Student: A phenylalanine in a target loop, surrounded by nanobody side chains, marks this site on a DUF1488 domain-containing protein from Achromobacter.

The target sequence is: MGAWPQRHIDGFEVECQVIRLDTGMLAIEVAVCRRVAGEFERRWSLPRFVTFEDPGTARRHAELVLSGIVSVDEATGEPRYGIL

The starting nanobody is: QVQLVETGGGLVQPGGSLRLSCAASGFTVSDDYMGWARQVPGKGLEWVSYIFRIGFTLYQSSVKGRFTISRDNAKSTVYLQMNSLKPEDTAVYYCARAGASSYDYSAGDGPVYWGQGTQVTVSS

Here is the predicted structure of the unmutated complex.
């Protein structure tokens, strides 16, 4: 239960976090953790050119990214995105 | 070797439309994140839109509802349909590709490849 948007998908807890880059800009990272085992955690970044100056804008984008995830690959933890 | 070539820019009046194309070679378009960014004169580069590997799309708030990114895998081409264009959309538009590994890596950590850019000018 963090300050970031999260969902439970296919036995994984998925959280979209806003992180600060060395440039001072903000970016979004998708953290995928298998709750049942507790020993699996992977992180997936959006493309490097997707950055934000404003925390509110970054958080709203994180919510959109999270809403687009339709499944998580059981073997790899890779989030898979759907078509609207 | 990765190549990205943008076409479709030009001069258009406010309210008009343009479709940008990005011809890609040297990689499989459907396996990477593809996107568009733009550079307004005197400003830095800003992202416009990107499409995820299986087709989920996202847009900068200022273009959402007006721009549509799409992909034609058979032609190895990514498009940006721009409708209801405004003077503030005037910029050089760049196609971008980012690669990723599927386990320890995100699309954002891989190399970003850019095309040469195509000028879009929205003016009366």
């Amino acid at each position: 239960m963090g300050a970031w948007p999260q969902r439970h998908i296919d036995g994984f807890e998925v959280e979209c976090q806003v992180i600060r880059l060395d440039t001072g800009m903000l970016a979004i990272e998708v953290a995928v953790c298998r709750r049942v085992a507790g020993e699996f955690e992977r992180r997936w970044s959006l493309p490097r050119f997707v950055t934000f100056e404003d925390p509110g804008t970054a958080r709203r984008h994180a919510e959109l990214v999270l809403s687009g995830i339709v499944s998580v690959d059981e073997a790899t933890g890779e989030p898979r995105y759907g078509i609207l | 070797q990765v190549q990205l070539v943008e076409t479709g820019g030009g001069l258009v009046q406010p309210g008009g439309s343009l479709r940008l194309s990005c011809a890609a070679s040297g990689f499989t378009v459907s396996d990477d994140y593809m996107g568009w960014a733009r550079q307004v004169p005197g400003k830095g580069l800003e992202w416009v839109s990107y499409i995820f590997r299986i087709g989920f799309t996202l847009y900068q708030s200022s273009v959402k509802g007006r721009f549509t990114i799409s992909r034609d895998n058979a032609k190895s081409t990514v498009y940006l349909q721009m409708n209801s264009l405004k003077p503030e959309d005037t910029a050089v538009y760049y196609c971008a590709r980012a690669g990723a590994s599927s386990y320890d890596y995100s699309a954002g950590d891989g190399p970003v490849y850019w095309g040469q850019g195509t000028q879009v000018t929205v003016s009366s």

How do they meet?

Tutor: Every structure and outcome here is a computed prediction, not a measurement. With each chain numbered sequentially, rather than by an antibody scheme, that target residue is Phe49. Around it lie the binder's framework Trp47 and Trp114, CDR2 Tyr50 and CDR3 Ala96. CDR2 also reaches target Tyr81, while CDR3 runs along target Arg42 to Arg48.

Student: What do the replacements A96Y and G108Y do in CDR3?

Tutor: The pair comes out behind the start in the prediction. Ala96 rests against target Phe49 and the Gly108 backbone hydrogen-bonds to target Arg48, but the variant has no reliable placement. Two added rings may crowd this loop, though their effects cannot be separated.

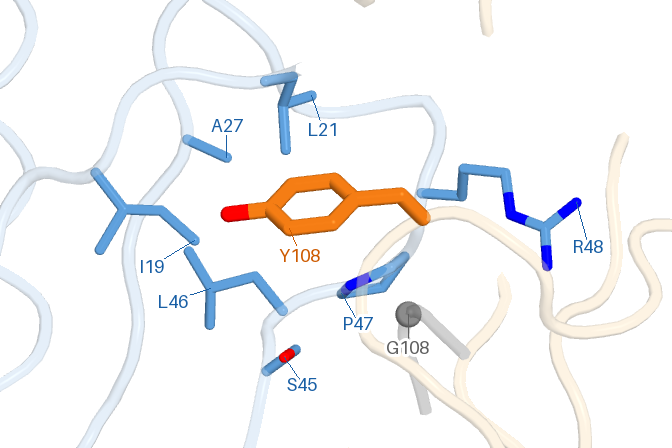
G108Y is overlaid on the earlier pose near target Pro47 and Arg48, with old side chain gray, new orange and target blue. The close-ups each come from a single predicted structure, whose polar contacts are dashed; the description keeps to bonds found in a majority of the models.

Student: And G55Q with F56L, in CDR2?

Tutor: Predicted affinity falls. Gly55 grazes target Ile83, while Phe56 covers target Gly68, Tyr81, Gly82 and Leu84. The variant's position is uncertain; either the flat ring or glycine's backbone freedom could be missed.

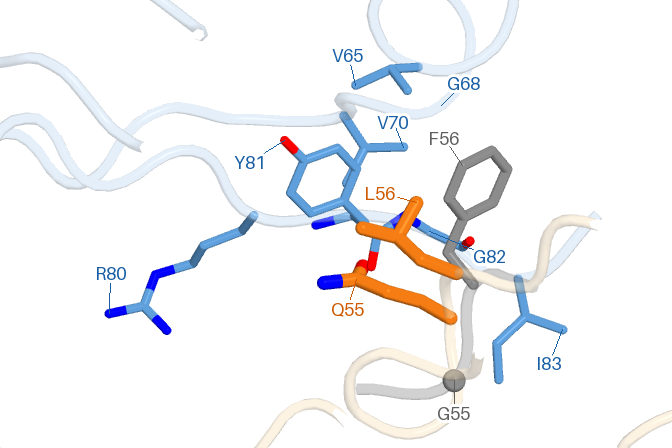
G55Q and F56L are overlaid on the earlier pose near target Gly68, Tyr81 and Ile83.

Student: What about Y103Q in CDR3?

Tutor: It is about level by the score, so the start remains the current lead. Tyr103 bonds to target Arg42 through its backbone, whereas glutamine only brushes target Arg42 and Thr76. The ring seems dispensable.

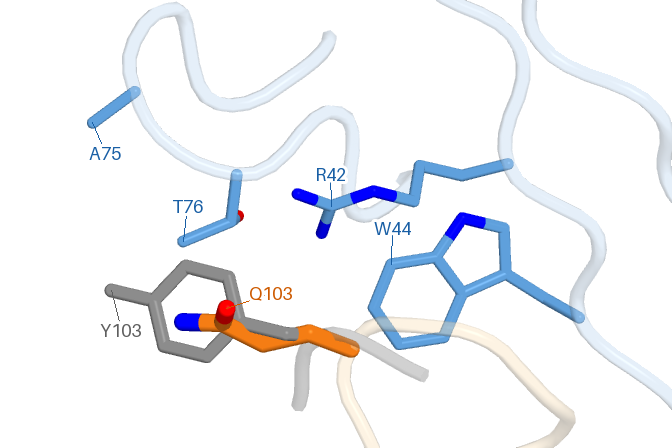
Y103Q appears with target Arg42, Trp44 and Thr76.

Student: And the same replacement in CDR2, Y50Q?

Tutor: That variant is less likely to bind, by the model. Tyr50 lies against target Pro47, Phe49, Val50 and His61, and hydrogen-bonds to the histidine. Glutamine yields no dependable pose; it can form hydrogen bonds but probably cannot fill this largely nonpolar space.

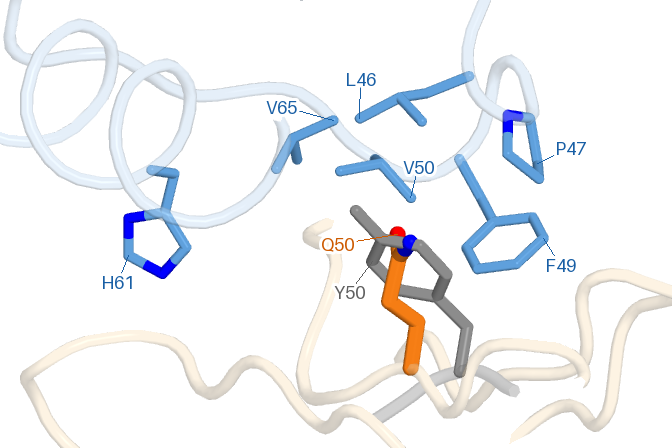
Y50Q is shown among target Pro47, Phe49, Val50 and His61.

Student: How does the round with R53P and A107G go?

Tutor: It brings a large predicted gain and becomes the current lead. In CDR2, Arg53 gives up a salt bridge to target Glu78, and proline makes no lasting contact. In CDR3, Ala107 skims target Ser45 and Leu46, glycine only Ser45. Binder Ile54 gains target Ile83, while Phe56 loses target Gly82. These contacts hardly explain the gain; either replacement might improve loop shape.

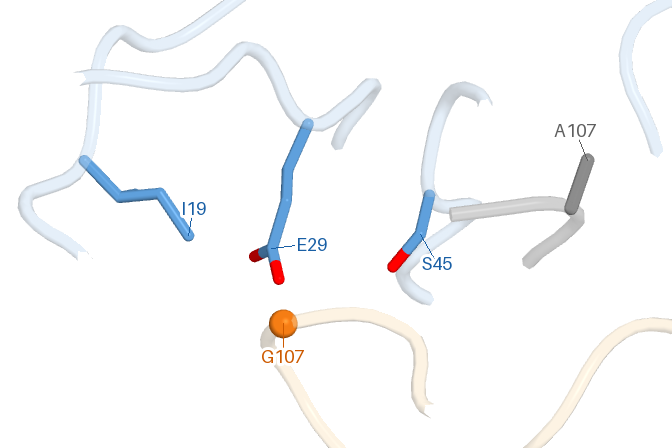
A107G appears near target Ser45, with the old binder laid onto the new pose.

Student: What does G108Q do on that background?

Tutor: It is inferior by the score. Gly108 lightly touches target Ser45 and Arg48; glutamine holds no stable contact, and binder Ile54 leaves target Ile83. This stretch of CDR3 may prefer glycine, consistent with the earlier tyrosine variant.

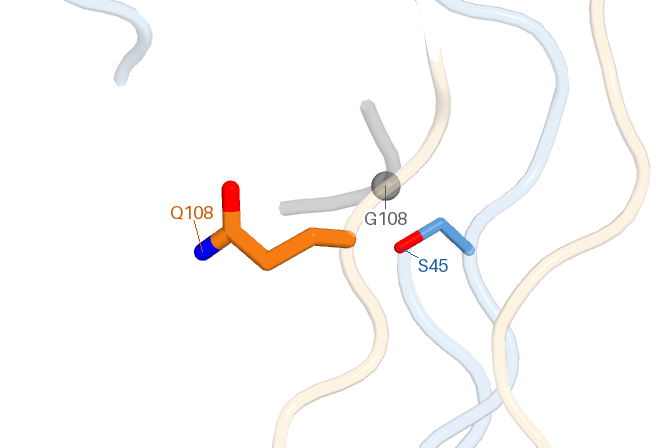
G108Q is drawn with target Ser45.

Student: What happens with I54D and F56D?

Tutor: Predicted affinity falls steeply. Ile54 meets target Ile83 and Phe56 meets target Gly68 and Tyr81, but the variant cannot be placed confidently. Two short, charged side chains probably replace that hydrophobic packing poorly, though neither can be blamed alone.

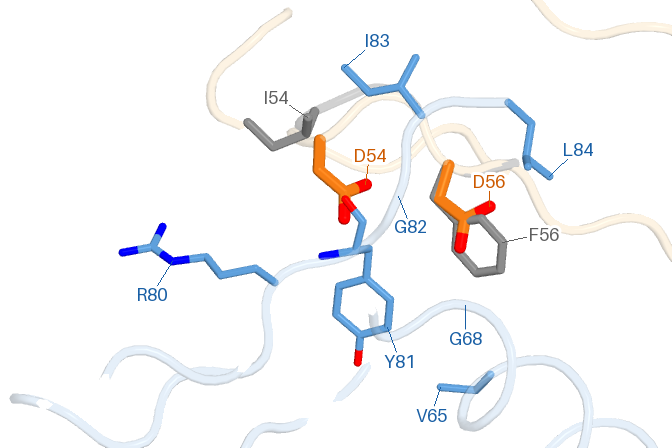
I54D and F56D are overlaid on the earlier pose near target Gly68, Tyr81 and Ile83.

Student: And S106E in CDR3?

Tutor: It is a predicted loss. Neither serine in the current lead nor glutamate steadily engages the target. Binder Leu58 gains target Leu64 and Ile54 loses target Ile83, leaving the cause unclear.

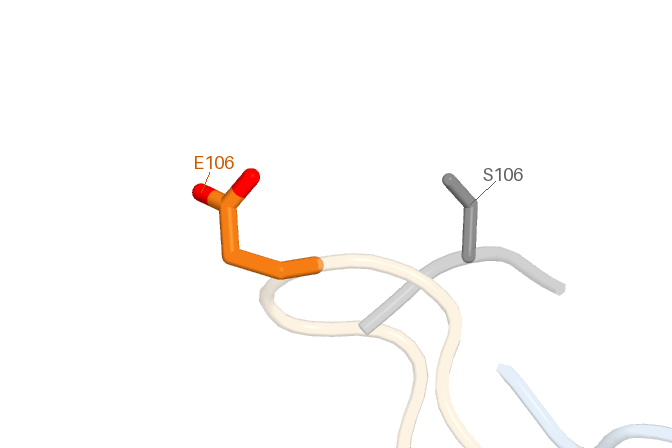
S106E is shown with the old binder laid onto the new pose and no target residue near enough to draw.

Student: How does D109E fare, further along that loop?

Tutor: It comes out behind in the prediction. Aspartate scarcely reaches target Arg48, whereas the longer glutamate leans on it and forms a salt bridge. Binder Phe56 regains target Gly82, but Ile54 loses target Ile83. An added salt bridge evidently need not improve the whole interface.

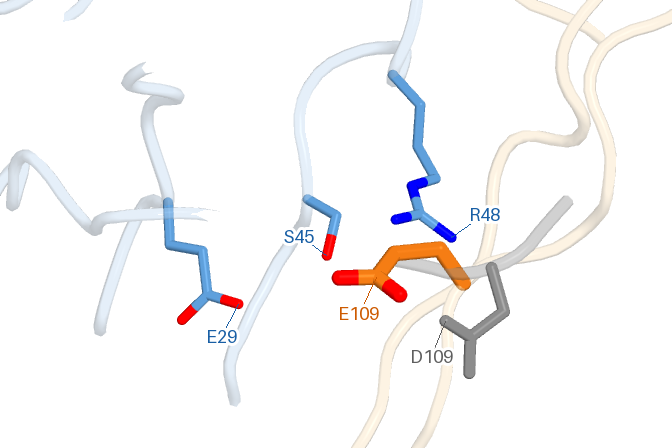
D109E appears with target Glu29, Ser45 and Arg48.

Student: What about Y50K together with F56Y?

Tutor: The variant is far less likely to bind, by the model, and has no trustworthy pose. Lysine puts a charge where Tyr50 meets target Pro47, Phe49 and Val50, while tyrosine adds a hydroxyl where Phe56 meets target Gly68 and Tyr81. Burying either could be costly.

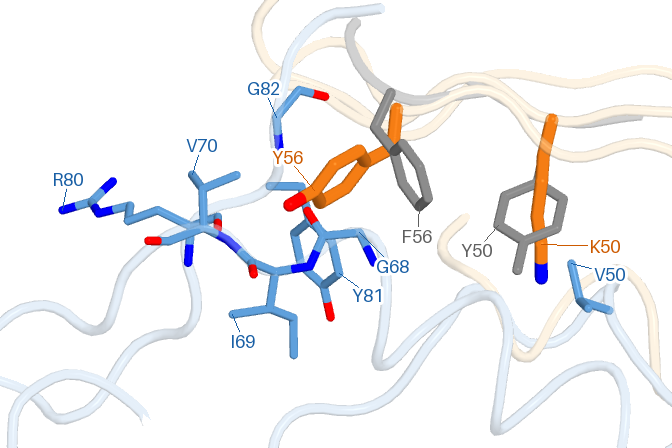
Y50K and F56Y are overlaid on the earlier pose near target Val50, Gly68 and Tyr81.

Student: And F52L in CDR2?

Tutor: The predicted loss is large. The binder's Phe52 spans target Leu46 and Tyr81, and with leucine the complex is uncertain. Hydrophobicity alone seems insufficient without the ring's reach.

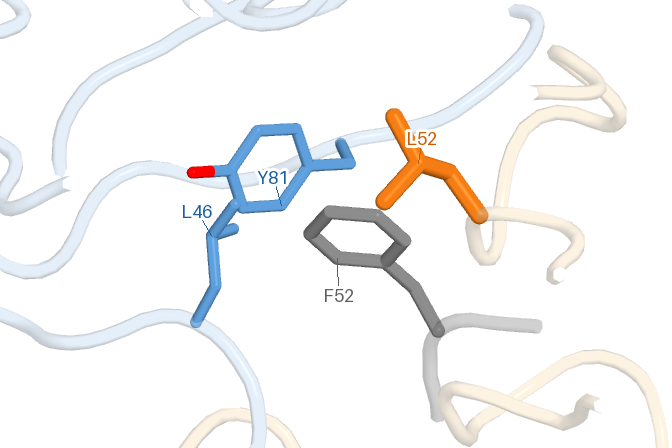
F52L is shown beside target Leu46 and Tyr81.

Student: What does I54E do?

Tutor: Predicted affinity rises sharply, making this the current lead. Isoleucine rests on target Ile83; glutamate instead lies against target Tyr81 and hydrogen-bonds to its backbone. Its methylene groups plausibly provide packing while carrying the carboxylate to a backbone donor.

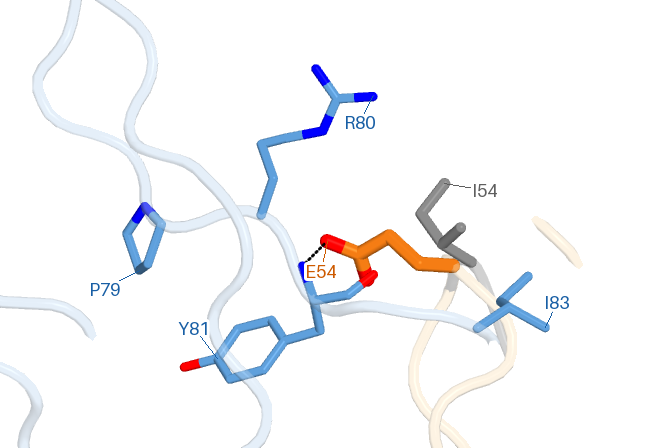
I54E appears with target Arg80, Tyr81 and Ile83.

Student: From there, what about Y33L with D109E?

Tutor: They come out far behind in the prediction. In CDR1, leucine keeps Tyr33's contact with target Pro47, but Glu109 only grazes target Arg48, losing the backbone hydrogen bond Asp109 now makes. Binder Tyr50 also loses target Pro47 and Phe49. That may outweigh new packing of binder Glu54 on target Arg80 and binder Tyr103 on target Trp44.

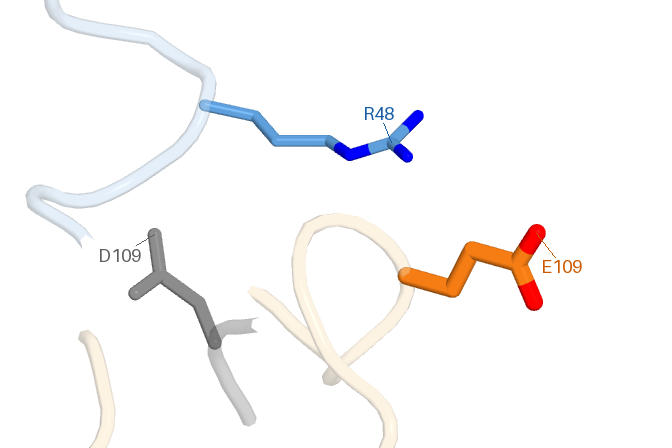
D109E is drawn by target Arg48, with the old binder laid onto the new pose.

Student: How does F52L fare with Glu54 present?

Tutor: Again it is far inferior by the score. Leucine retains the ring's contact with target Tyr81 but misses target Leu46, and binder Leu58 loses target Val65. This supports the idea that the position must bridge both partners.

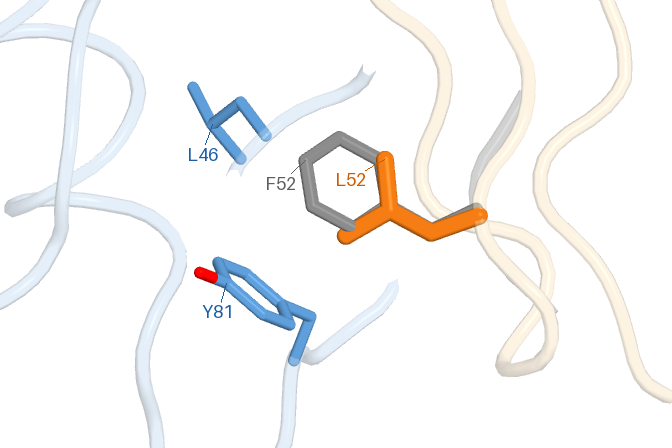
F52L appears with target Leu46 and Tyr81.

Student: And G35Y with F52Y?

Tutor: Predicted affinity drops a long way. In CDR1, Gly35 hardly reaches target Phe49, while tyrosine presses on target Pro47, Phe49 and Val50. It may displace its neighbors, since binder Tyr50 loses the first two and binder Ala96 loses Phe49. Meanwhile Tyr52 keeps target Tyr81 but loses Leu46, and Glu54 gains a salt bridge to target Arg80. Either replacement could be responsible.

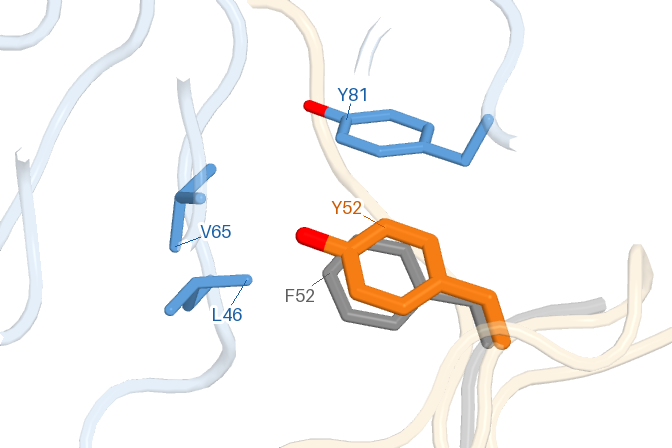
F52Y is shown with target Leu46, Val65 and Tyr81.

Student: What comes of A98S and Y103D in CDR3?

Tutor: The prediction is essentially unchanged, and neither is carried forward. Serine, like alanine, fits against target Pro47 and Phe49, presumably because it is also small. Aspartate gives up only Tyr103's faint touch on target Trp44.

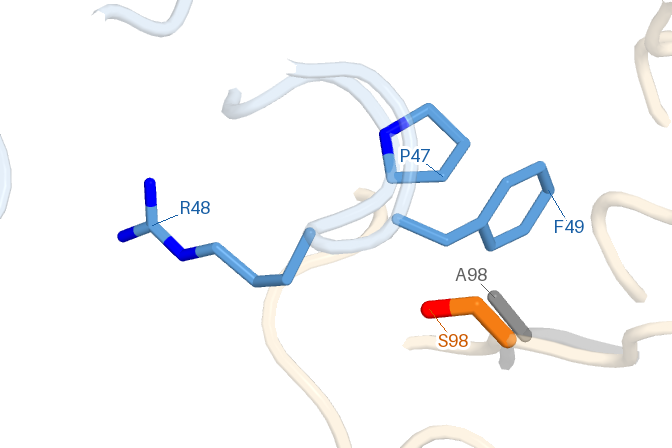
A98S appears beside target Pro47, Arg48 and Phe49.

Student: What about E54N?

Tutor: It gives a large predicted loss. Asparagine keeps both the packing on target Tyr81 and the bond to its backbone, so local contacts do not explain this. Elsewhere, binder Trp47 loses target Phe49 and its bond to the target Thr51 backbone, while binder Tyr105 gains a backbone bond with target Arg43. Glutamate's length or charge may help seat the whole nanobody.

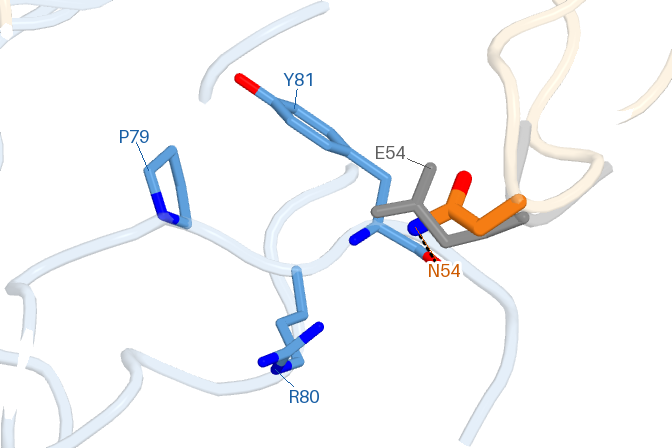
E54N is drawn with target Pro79, Arg80 and Tyr81.

Student: And Y50W?

Tutor: Binding becomes much less likely, by the model, and no convincing pose emerges. Tryptophan may be too bulky for Tyr50's place against target Pro47, Phe49 and Val50, and it lacks the hydroxyl for target His61.

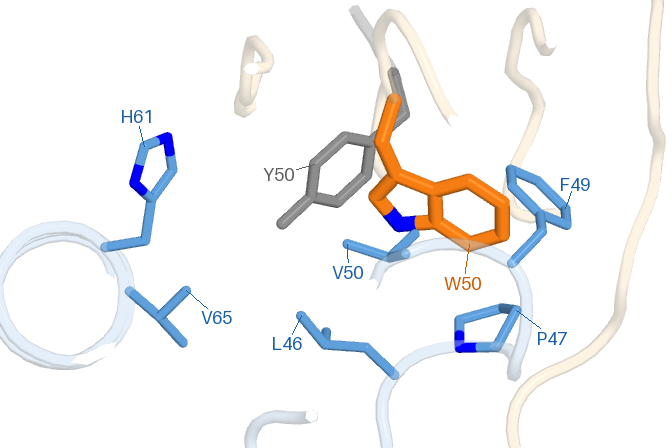
Y50W appears among target Pro47, Phe49, Val50 and His61.

Student: What does Y103D do alongside D109E?

Tutor: The pair roughly ties by the score, so the current lead stays. Position 103 loses its light touch on target Trp44, while Glu109 preserves the backbone bond to target Arg48. Binder Phe56 and Ser106 gain packing on target Gly82 and Trp44 respectively, and binder Ser101 bonds to target Glu78, without a net predicted benefit.

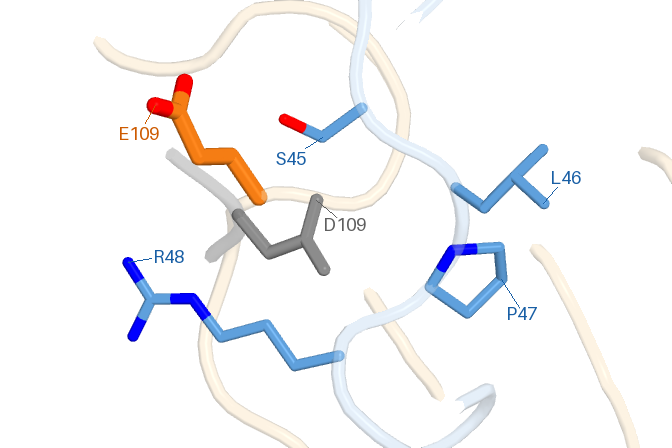
D109E is shown near target Ser45, Pro47 and Arg48.

Student: Which design is best overall?

Tutor: The one carrying R53P, I54E and A107G, which is far ahead of the start in the prediction and has a confidently modelled interface.

Its sequence is: QVQLVETGGGLVQPGGSLRLSCAASGFTVSDDYMGWARQVPGKGLEWVSYIFPEGFTLYQSSVKGRFTISRDNAKSTVYLQMNSLKPEDTAVYYCARAGASSYDYSGGDGPVYWGQGTQVTVSS

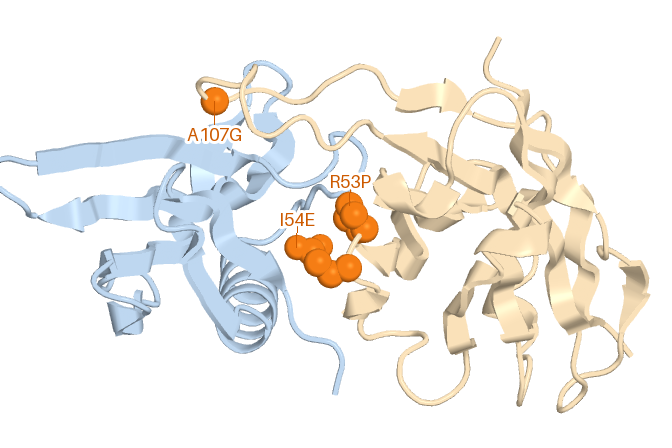
The whole final complex shows the target in pale blue, the binder in pale orange and side chains differing from the start as orange spheres.

Student: So what does this target want from a binder?

Tutor: The predictions favor closely fitted aromatic packing. Binder Tyr33, Trp47, Tyr50 and Trp114 surround the target loop from Pro47 to Val50, helped by Val112 and small side chains at 96 and 98, while Leu58 rests on the target helix. Binder position 50 does best as tyrosine, bonding to target His61, and 52 as phenylalanine, bridging target Leu46 and Tyr81. Beside that Tyr81, the predictions favor binder Phe56 and a glutamate at 54 that reaches the target backbone. Binder Pro53 and Gly107 are favored as a pair, and 103 is tolerant.

They disfavor resizing the binder's rings at 50 and 52, replacing Gly108 and putting glutamate at 106. Variants with added bulk at 35 or 96 also fall behind, though each carries a second replacement. Glutamate at 109 offers no predicted advantage, even with a salt bridge, so preserving the existing fit appears to matter more than adding contacts.